Fitting an antibody to an RRM domain-containing protein

How do you grip a surface that is already comfortable in water? Our site, on an RRM domain-containing protein from Pontibacterium, spans helix, strand and loop, with a few hydrophobic side chains scattered among acidic and polar ones. Covering a polar group strips away its water, and a binder has to offer something in return.

The target sequence, possibly one domain of the protein, is: MEKIQMIIAINNLPSDTSIHDVCELFFSDNRIENISFSEEGNAERVIAWIRFNQMSRVELNRNVGRLNQHFHKQRRLEAYAPLFFN

We start from this antibody Fv: VH: EVQLVESGGGVVQPGRSLRLSCAASGFTFSRVDMHWVRQAPGKGPEWVAVIYGRGGRTHSADSVKGRFTISRDNSFNTLYLQMNSLGPEDTAVYYCARNPDPRIVFISADPLAFWGQGTLVTVSS VL: QSVLTQPPSVSGAPGQRVTISCTGSSSNKGSIFGFHWYQQLPGRAPKLLIFDSNKRPSGVPDRFSGSKSGTSASLAITGLQTEDEAYYYCQSFDNKKLLIVFGGGTKVTVL

The predicted pose of the binder on its target:
Amino acid sequence: MEKIQMIIAINNLPSDTSIHDVCELFFSDNRIENISFSEEGNAERVIAWIRFNQMSRVELNRNVGRLNQHFHKQRRLEAYAPLFFN
Amino acid sequence: EVQLVESGGGVVQPGRSLRLSCAASGFTFSRVDMHWVRQAPGKGPEWVAVIYGRGGRTHSADSVKGRFTISRDNSFNTLYLQMNSLGPEDTAVYYCARNPDPRIVFISADPLAFWGQGTLVTVSS
Amino acid sequence: QSVLTQPPSVSGAPGQRVTISCTGSSSNKGSIFGFHWYQQLPGRAPKLLIFDSNKRPSGVPDRFSGSKSGTSASLAITGLQTEDEAYYYCQSFDNKKLLIVFGGGTKVTVL
């Protein structure tokens, strides 16, 4: 049976964003399984990809709602929960 | 080809200082996070410190905080570890290491994909 | 105190399967990211063998595999070969202390 991955993507992060910064955005939630980064177009911004274990879709969406359009280091973040299957 | 070459190890007396260097080539040094990891004889690795590729922020293990300083010179593709107030517990092979290339989709940002061959630091009287 | 616990040694004959466990301590339960594995041949630096619990970098043979269950991880080596005799370390990330943490290592002996 396929499982939907519990992933949040955060766009428009500063290019110097670290694992530390992302952990703080989630208050070091102990359900974070990993964090990865990818570059946006001109490498002046990064996308953070955060995978969670044992987080419900409801809780995931609450985090998306909290972070989407949130101001962080003078940037408006864009957060969403992409649909990935294992 | 990614290459990391550590230097500056040696024998020092307790209480003294030592500065390690790591020469990097084969990648865009300024874009990647760099780490020091040490391994005492007969023991597993112990992470020491990270310096981020952009912004230059650092974090260190509690065991070395206040005594060791990680730094980098992006103009010369060189990573440094300044080690002050050395004790016998600091005796180890010191490796520099880097995370995966951020341009290649790698699932996690925390594995250490490339390691140097290490430089030995011995602290003895 | 070690954050990640591994058995000190395992052994097997050529062609057999061995497994190595990696268990987070109760004090750091849930603050540990996924697991990565390193092989360290005698006299050499560690080399990334498995990342994100079950993925292999290019060039790592498929007889190496990994899995995760809760706060524990396992590395399996099938078709054991003499060149697999090495130390194996697991690694994770403590997201509260922002530290990379390693296990104490497991010596694999090929009989």

Every structure and every change in binding here is a computer's prediction rather than an observation. Residues are numbered sequentially along each chain, not by an antibody scheme. We compare each variant with the working design, the best one so far.

Let's begin in CDR-H3 with heavy-chain A109N. The alanine rests against target Ile19 and Phe37, and its backbone hydrogen-bonds to that of target Ile35. Predicted binding is weaker, so we keep alanine. The variant cannot be placed reliably, but a larger, polar amide plausibly fits poorly against those hydrophobic neighbors.

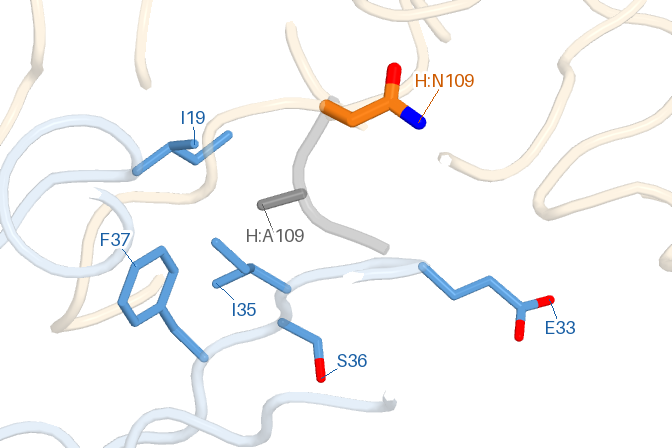
Heavy-chain A109N overlaid on the earlier pose, with the old side chain gray, the new one orange, and target residues including Ile19, Ile35 and Phe37 blue. Each close-up shows one of several predicted models, with close polar atoms joined by dashes; some don't hold up in repeat predictions, and the text doesn't count them.

In CDR-H2, heavy-chain R54G removes an arginine that lies along target Ser15 and Asp16. This variant underperforms in silico, and its position on the target is uncertain. Glycine probably gives up both surface contact and a positive charge near an acid.

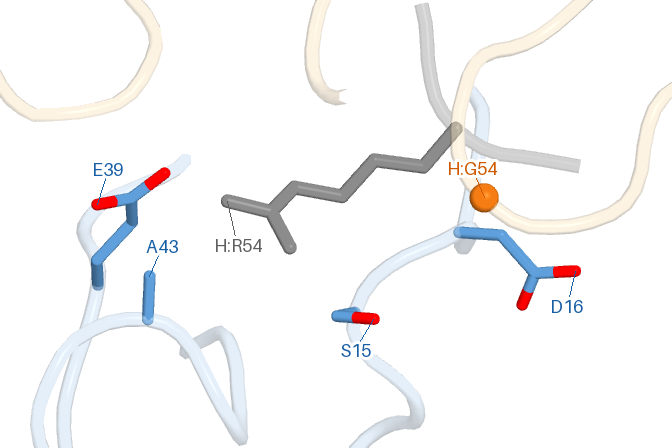
Heavy-chain R54G beside target Ser15, Asp16, Glu39 and Ala43.

Now take light-chain G34S, in CDR-L1, where the glycine makes a backbone-to-backbone hydrogen bond with target Glu33. Predicted binding is stronger, and this becomes the working design. Serine makes the same bond, so the contacts don't explain the gain. Perhaps its less flexible backbone steadies the loop.

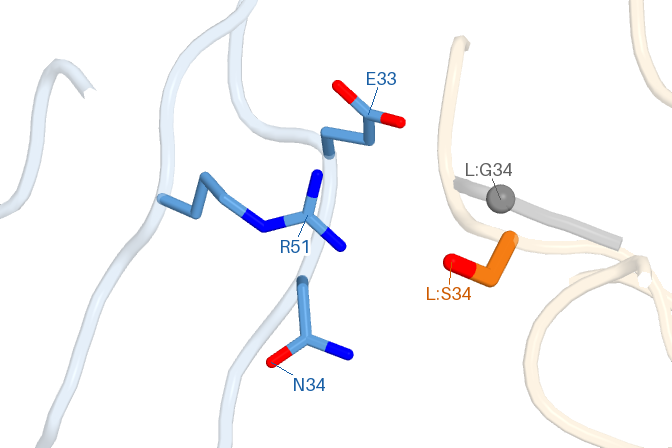
Light-chain G34S beside target Glu33, Asn34 and Arg51.

Next comes heavy-chain Y52G+R103H. The tyrosine leans on target Ser18 and hydrogen-bonds to His20, while the arginine only grazes target Glu39. The pair underperforms badly in silico and is dropped. No dependable pose emerges. Losing the tyrosine's ring and hydroxyl is a reasonable suspect, but we cannot separate the two mutations.

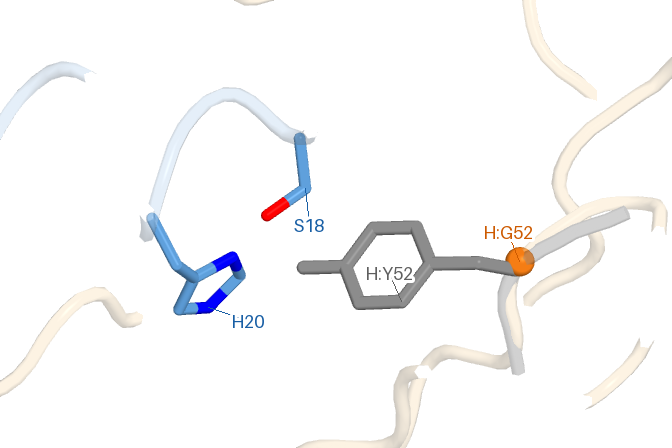
Heavy-chain Y52G overlaid on the earlier pose, with target Ser18 and His20.

What about light-chain D52S? This CDR-L2 aspartate just brushes target Asn34. Predicted binding is far weaker, so aspartate stays. We have no trustworthy structure for the variant, and so faint a contact does not account for so large a loss.

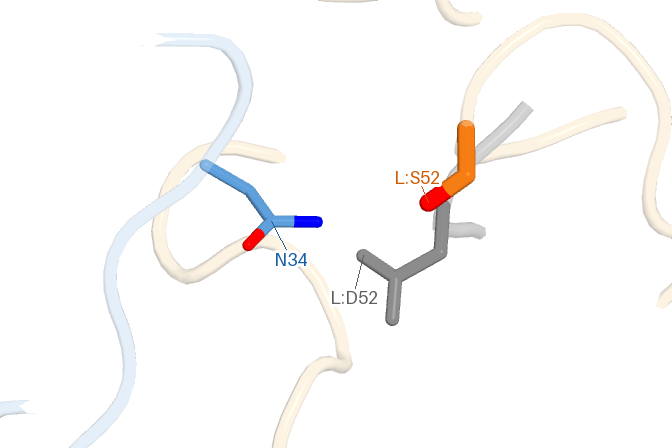
Light-chain D52S beside target Asn34.

Back in CDR-L1, consider light-chain I32L+F33L. In the working design, the isoleucine touches target Arg31 and Asn53, and the phenylalanine sits against target Ile19, Cys23, Ile32 and Ile35. The variant outperforms in silico, and we carry both mutations forward. Light-chain Leu32 only skims target Ile32, while light-chain Leu33 settles against target Ile32, Glu33 and Ile35. The leucines may let the loop fit this strand more comfortably, though neither can claim the credit alone.

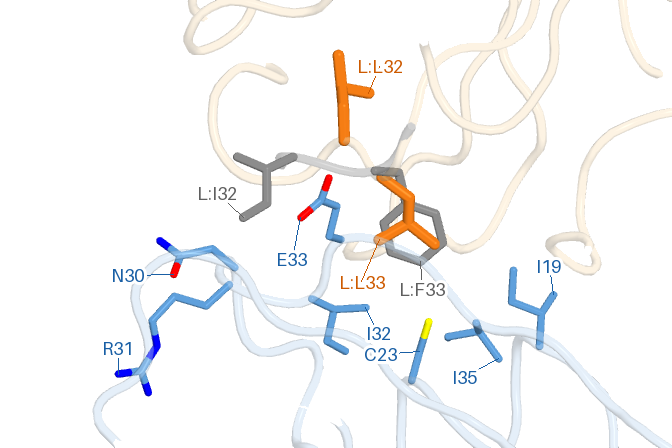
Light-chain I32L+F33L with target residues including Ile19, Arg31, Ile32, Glu33 and Ile35.

In CDR-L3, light-chain K96I replaces a lysine that hydrogen-bonds to the backbone of target Ser28. Predicted binding is essentially unchanged, and we keep lysine. Isoleucine hardly reaches that serine, while elsewhere heavy-chain Arg103 comes to rest on target Glu39. Either the hydrogen bond is worth little, or the new contact offsets its loss.

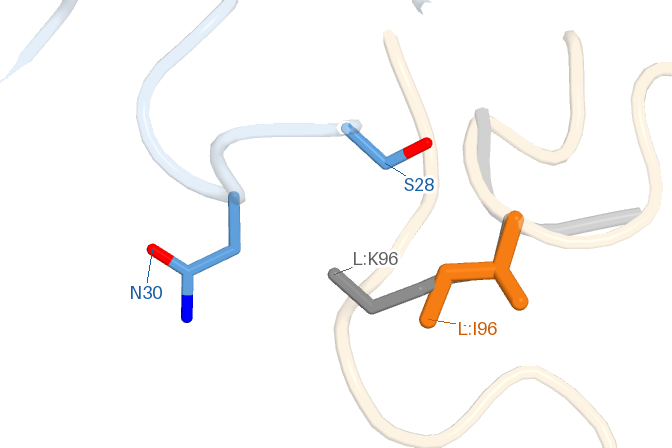
Light-chain K96I beside target Ser28 and Asn30.

Along the same loop we have light-chain L98V. The leucine covers His20 and Cys23 on the target helix, and its backbone hydrogen-bonds to that histidine. Here predicted binding is much weaker, and leucine stays. Valine still touches target His20 but loses Cys23 and the hydrogen bond. Heavy-chain Tyr52 also loses its bond to that histidine, and heavy-chain His59 its contact with it, although heavy-chain Ala109 picks up target Ile19. A shorter side chain, branched next to the backbone, seems to unsettle both chains' hold on the helix.

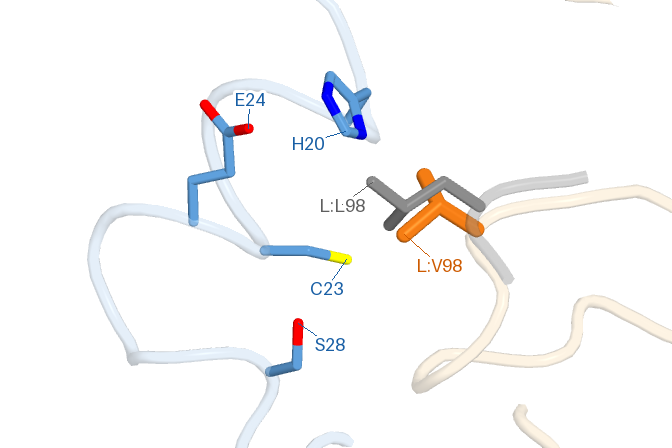
Light-chain L98V with target His20, Cys23, Glu24 and Ser28.

Heavy-chain G55A adds a methyl group in CDR-H2, where glycine scarcely meets target Asp16. The variant performs about the same in silico, so the working design stands. Alanine does make fuller contact with the aspartate, but a methyl group presumably has little to offer a charged residue.

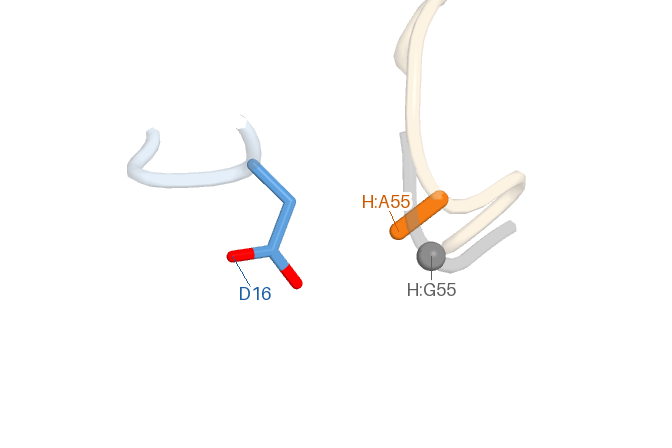
Heavy-chain G55A beside target Asp16.

Staying in this loop, we try heavy-chain R57Y+H59L. The arginine forms salt bridges with target Asp16 and Asp21 and hydrogen-bonds to the Asp16 backbone, while sitting near the like charge of target Lys73. The histidine rests on target His20. Predicted binding is far weaker, and we keep neither mutation. With no reliable pose, we can suspect the missing charge, but either change could be responsible.

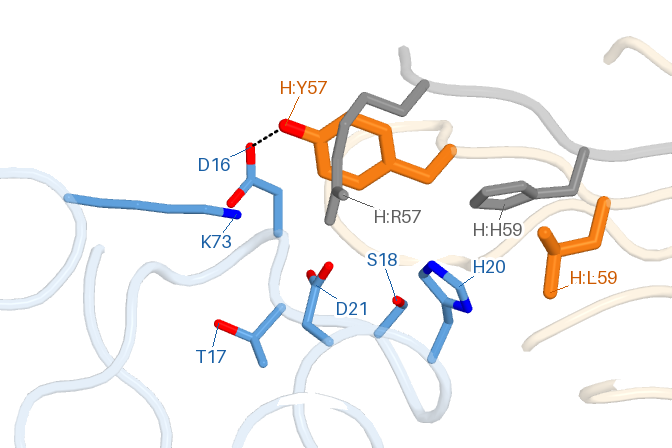
Heavy-chain R57Y+H59L with target residues including Asp16, His20, Asp21 and Lys73.

Now look at heavy-chain R57Y alone, replacing the same partner of target Asp16 and Asp21. It too underperforms by a wide margin in silico, again without a settled pose. So this mutation is enough to do the damage, and the effect of heavy-chain H59L remains unknown. Tyrosine cannot form salt bridges, and their value apparently outweighs any repulsion from target Lys73.

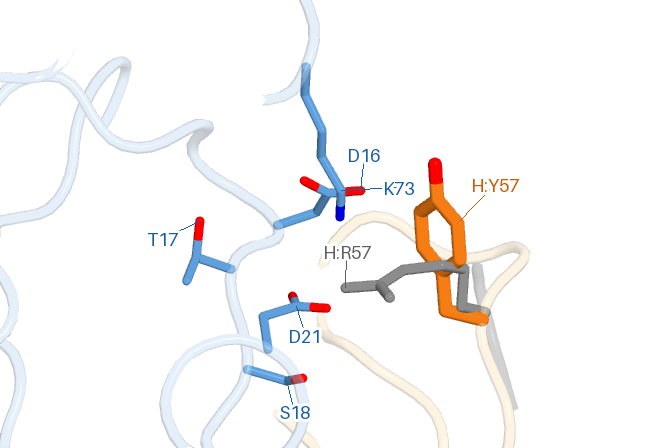
Heavy-chain R57Y overlaid on the earlier pose, with target residues including Asp16, Asp21 and Lys73.

We return to CDR-H3 for heavy-chain P102R, where proline lies against target Glu39. The result is stronger predicted binding, and arginine joins the working design. It keeps that contact, reaches target Phe37 and hydrogen-bonds to the backbone of target Thr17. Its length and hydrogen-bonding tip probably both help. Positive charge may also suit this acidic neighborhood, although no salt bridge appears.

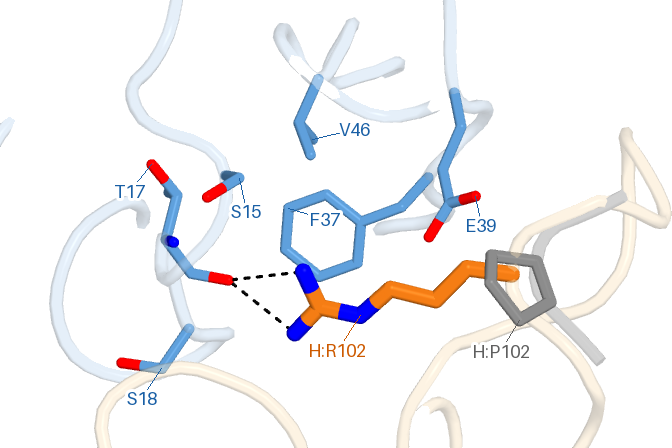
Heavy-chain P102R with target residues including Thr17, Phe37 and Glu39.

Light-chain I100W changes a CDR-L3 isoleucine that has no consistent contact with the target. This variant outperforms the working design in silico and replaces it. Tryptophan lies against target Ile19 and His20, suggesting that its broad ring covers surface that isoleucine cannot reach. Shifts elsewhere may matter too. Heavy-chain Ser108 gains a hydrogen bond to target Asn34, and light-chain Asp52 presses against that asparagine and forms a salt bridge with target Arg51. Meanwhile, heavy-chain Arg57 loses its salt bridge to target Asp16, and light-chain Leu33 gives up a contact with target Asn34.

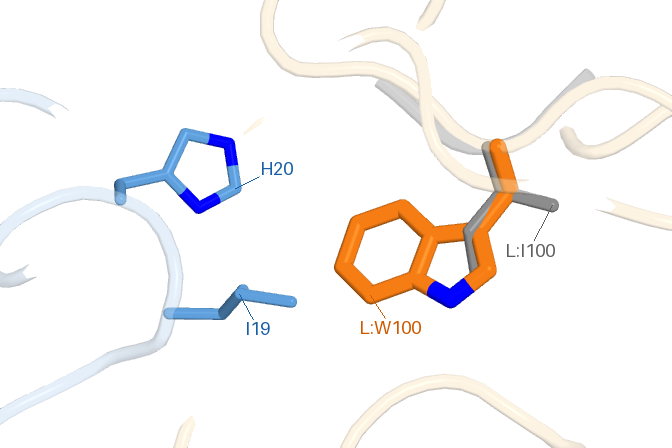
Light-chain I100W beside target Ile19 and His20.

With light-chain L33V, we shorten the leucine that meets target Ile32, Glu33 and Ile35. Predicted binding becomes much weaker, so leucine remains. Valine touches target Ile32 and Asn34 instead, and light-chain Asp52 trades its packing against that asparagine for a hydrogen bond. Both phenylalanine and leucine reach target Ile35 from this position, so valine may simply be too short.

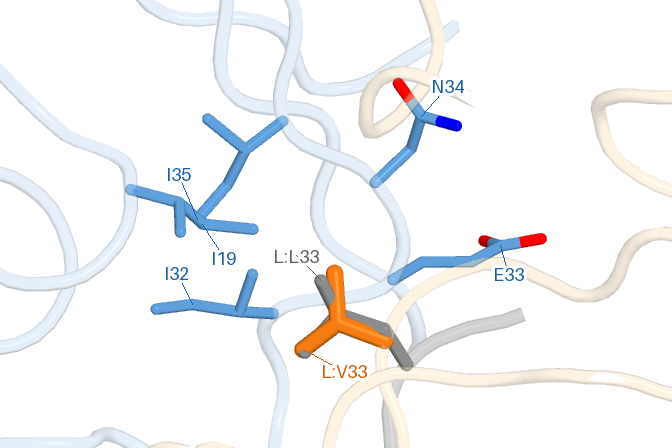
Light-chain L33V with target Ile19, Ile32, Glu33, Asn34 and Ile35.

Light-chain D52S comes up again, now with the aspartate against target Asn34 and paired with target Arg51. The variant underperforms in silico and is set aside. Serine only grazes the asparagine, and the salt bridge is gone. Light-chain Lys96 also loses its bond to target Ser28, while light-chain Lys55 no longer sits near the like charge of target Arg51. The lost bridge may contribute, but it cannot be the whole story, since this mutation costs even more in the earlier design that lacks it.

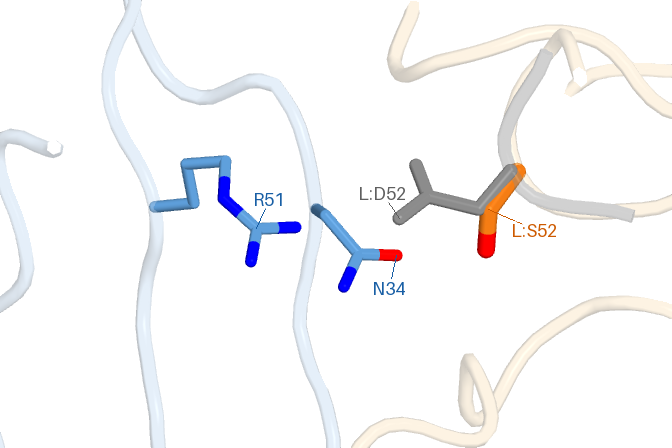
Light-chain D52S beside target Asn34 and Arg51.

The best design overall therefore carries heavy-chain P102R and light-chain I32L+F33L+G34S+I100W. Its predicted binding is far stronger than the starting antibody's, and its interface is modelled with confidence.

Here is its sequence: VH: EVQLVESGGGVVQPGRSLRLSCAASGFTFSRVDMHWVRQAPGKGPEWVAVIYGRGGRTHSADSVKGRFTISRDNSFNTLYLQMNSLGPEDTAVYYCARNPDRRIVFISADPLAFWGQGTLVTVSS VL: QSVLTQPPSVSGAPGQRVTISCTGSSSNKGSLLSFHWYQQLPGRAPKLLIFDSNKRPSGVPDRFSGSKSGTSASLAITGLQTEDEAYYYCQSFDNKKLLWVFGGGTKVTVL

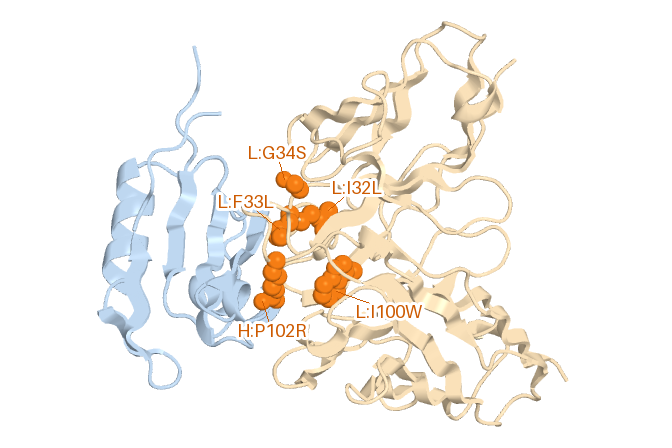
The whole final complex, with the target pale blue, the antibody pale orange, and side chains that differ from the start as orange spheres.

So what does this target want? Around its acidic residues, the predictions favor long, positive side chains: heavy-chain Arg54 beside target Asp16, heavy-chain Arg57 paired with target Asp21, and heavy-chain Arg102 spanning target Thr17, Phe37 and Glu39. On the helix bearing target Ile19, His20 and Cys23, they favor substantial hydrophobic side chains, light-chain Leu98 and Trp100, probably supported by heavy-chain Tyr52.

Along the target strand from Glu33 to Phe37, they favor small residues that pair backbone with backbone, light-chain Ser34 and heavy-chain Ala109. Beside these, they favor a hydrophobic side chain with leucine's reach at light-chain position 33, and an aspartate at light-chain position 52 facing target Asn34 and Arg51.

They argue against removing the CDR-H2 arginines or that aspartate, shortening light-chain Leu33 or Leu98 to valine, and putting a polar amide where heavy-chain Ala109 meets hydrophobic surface.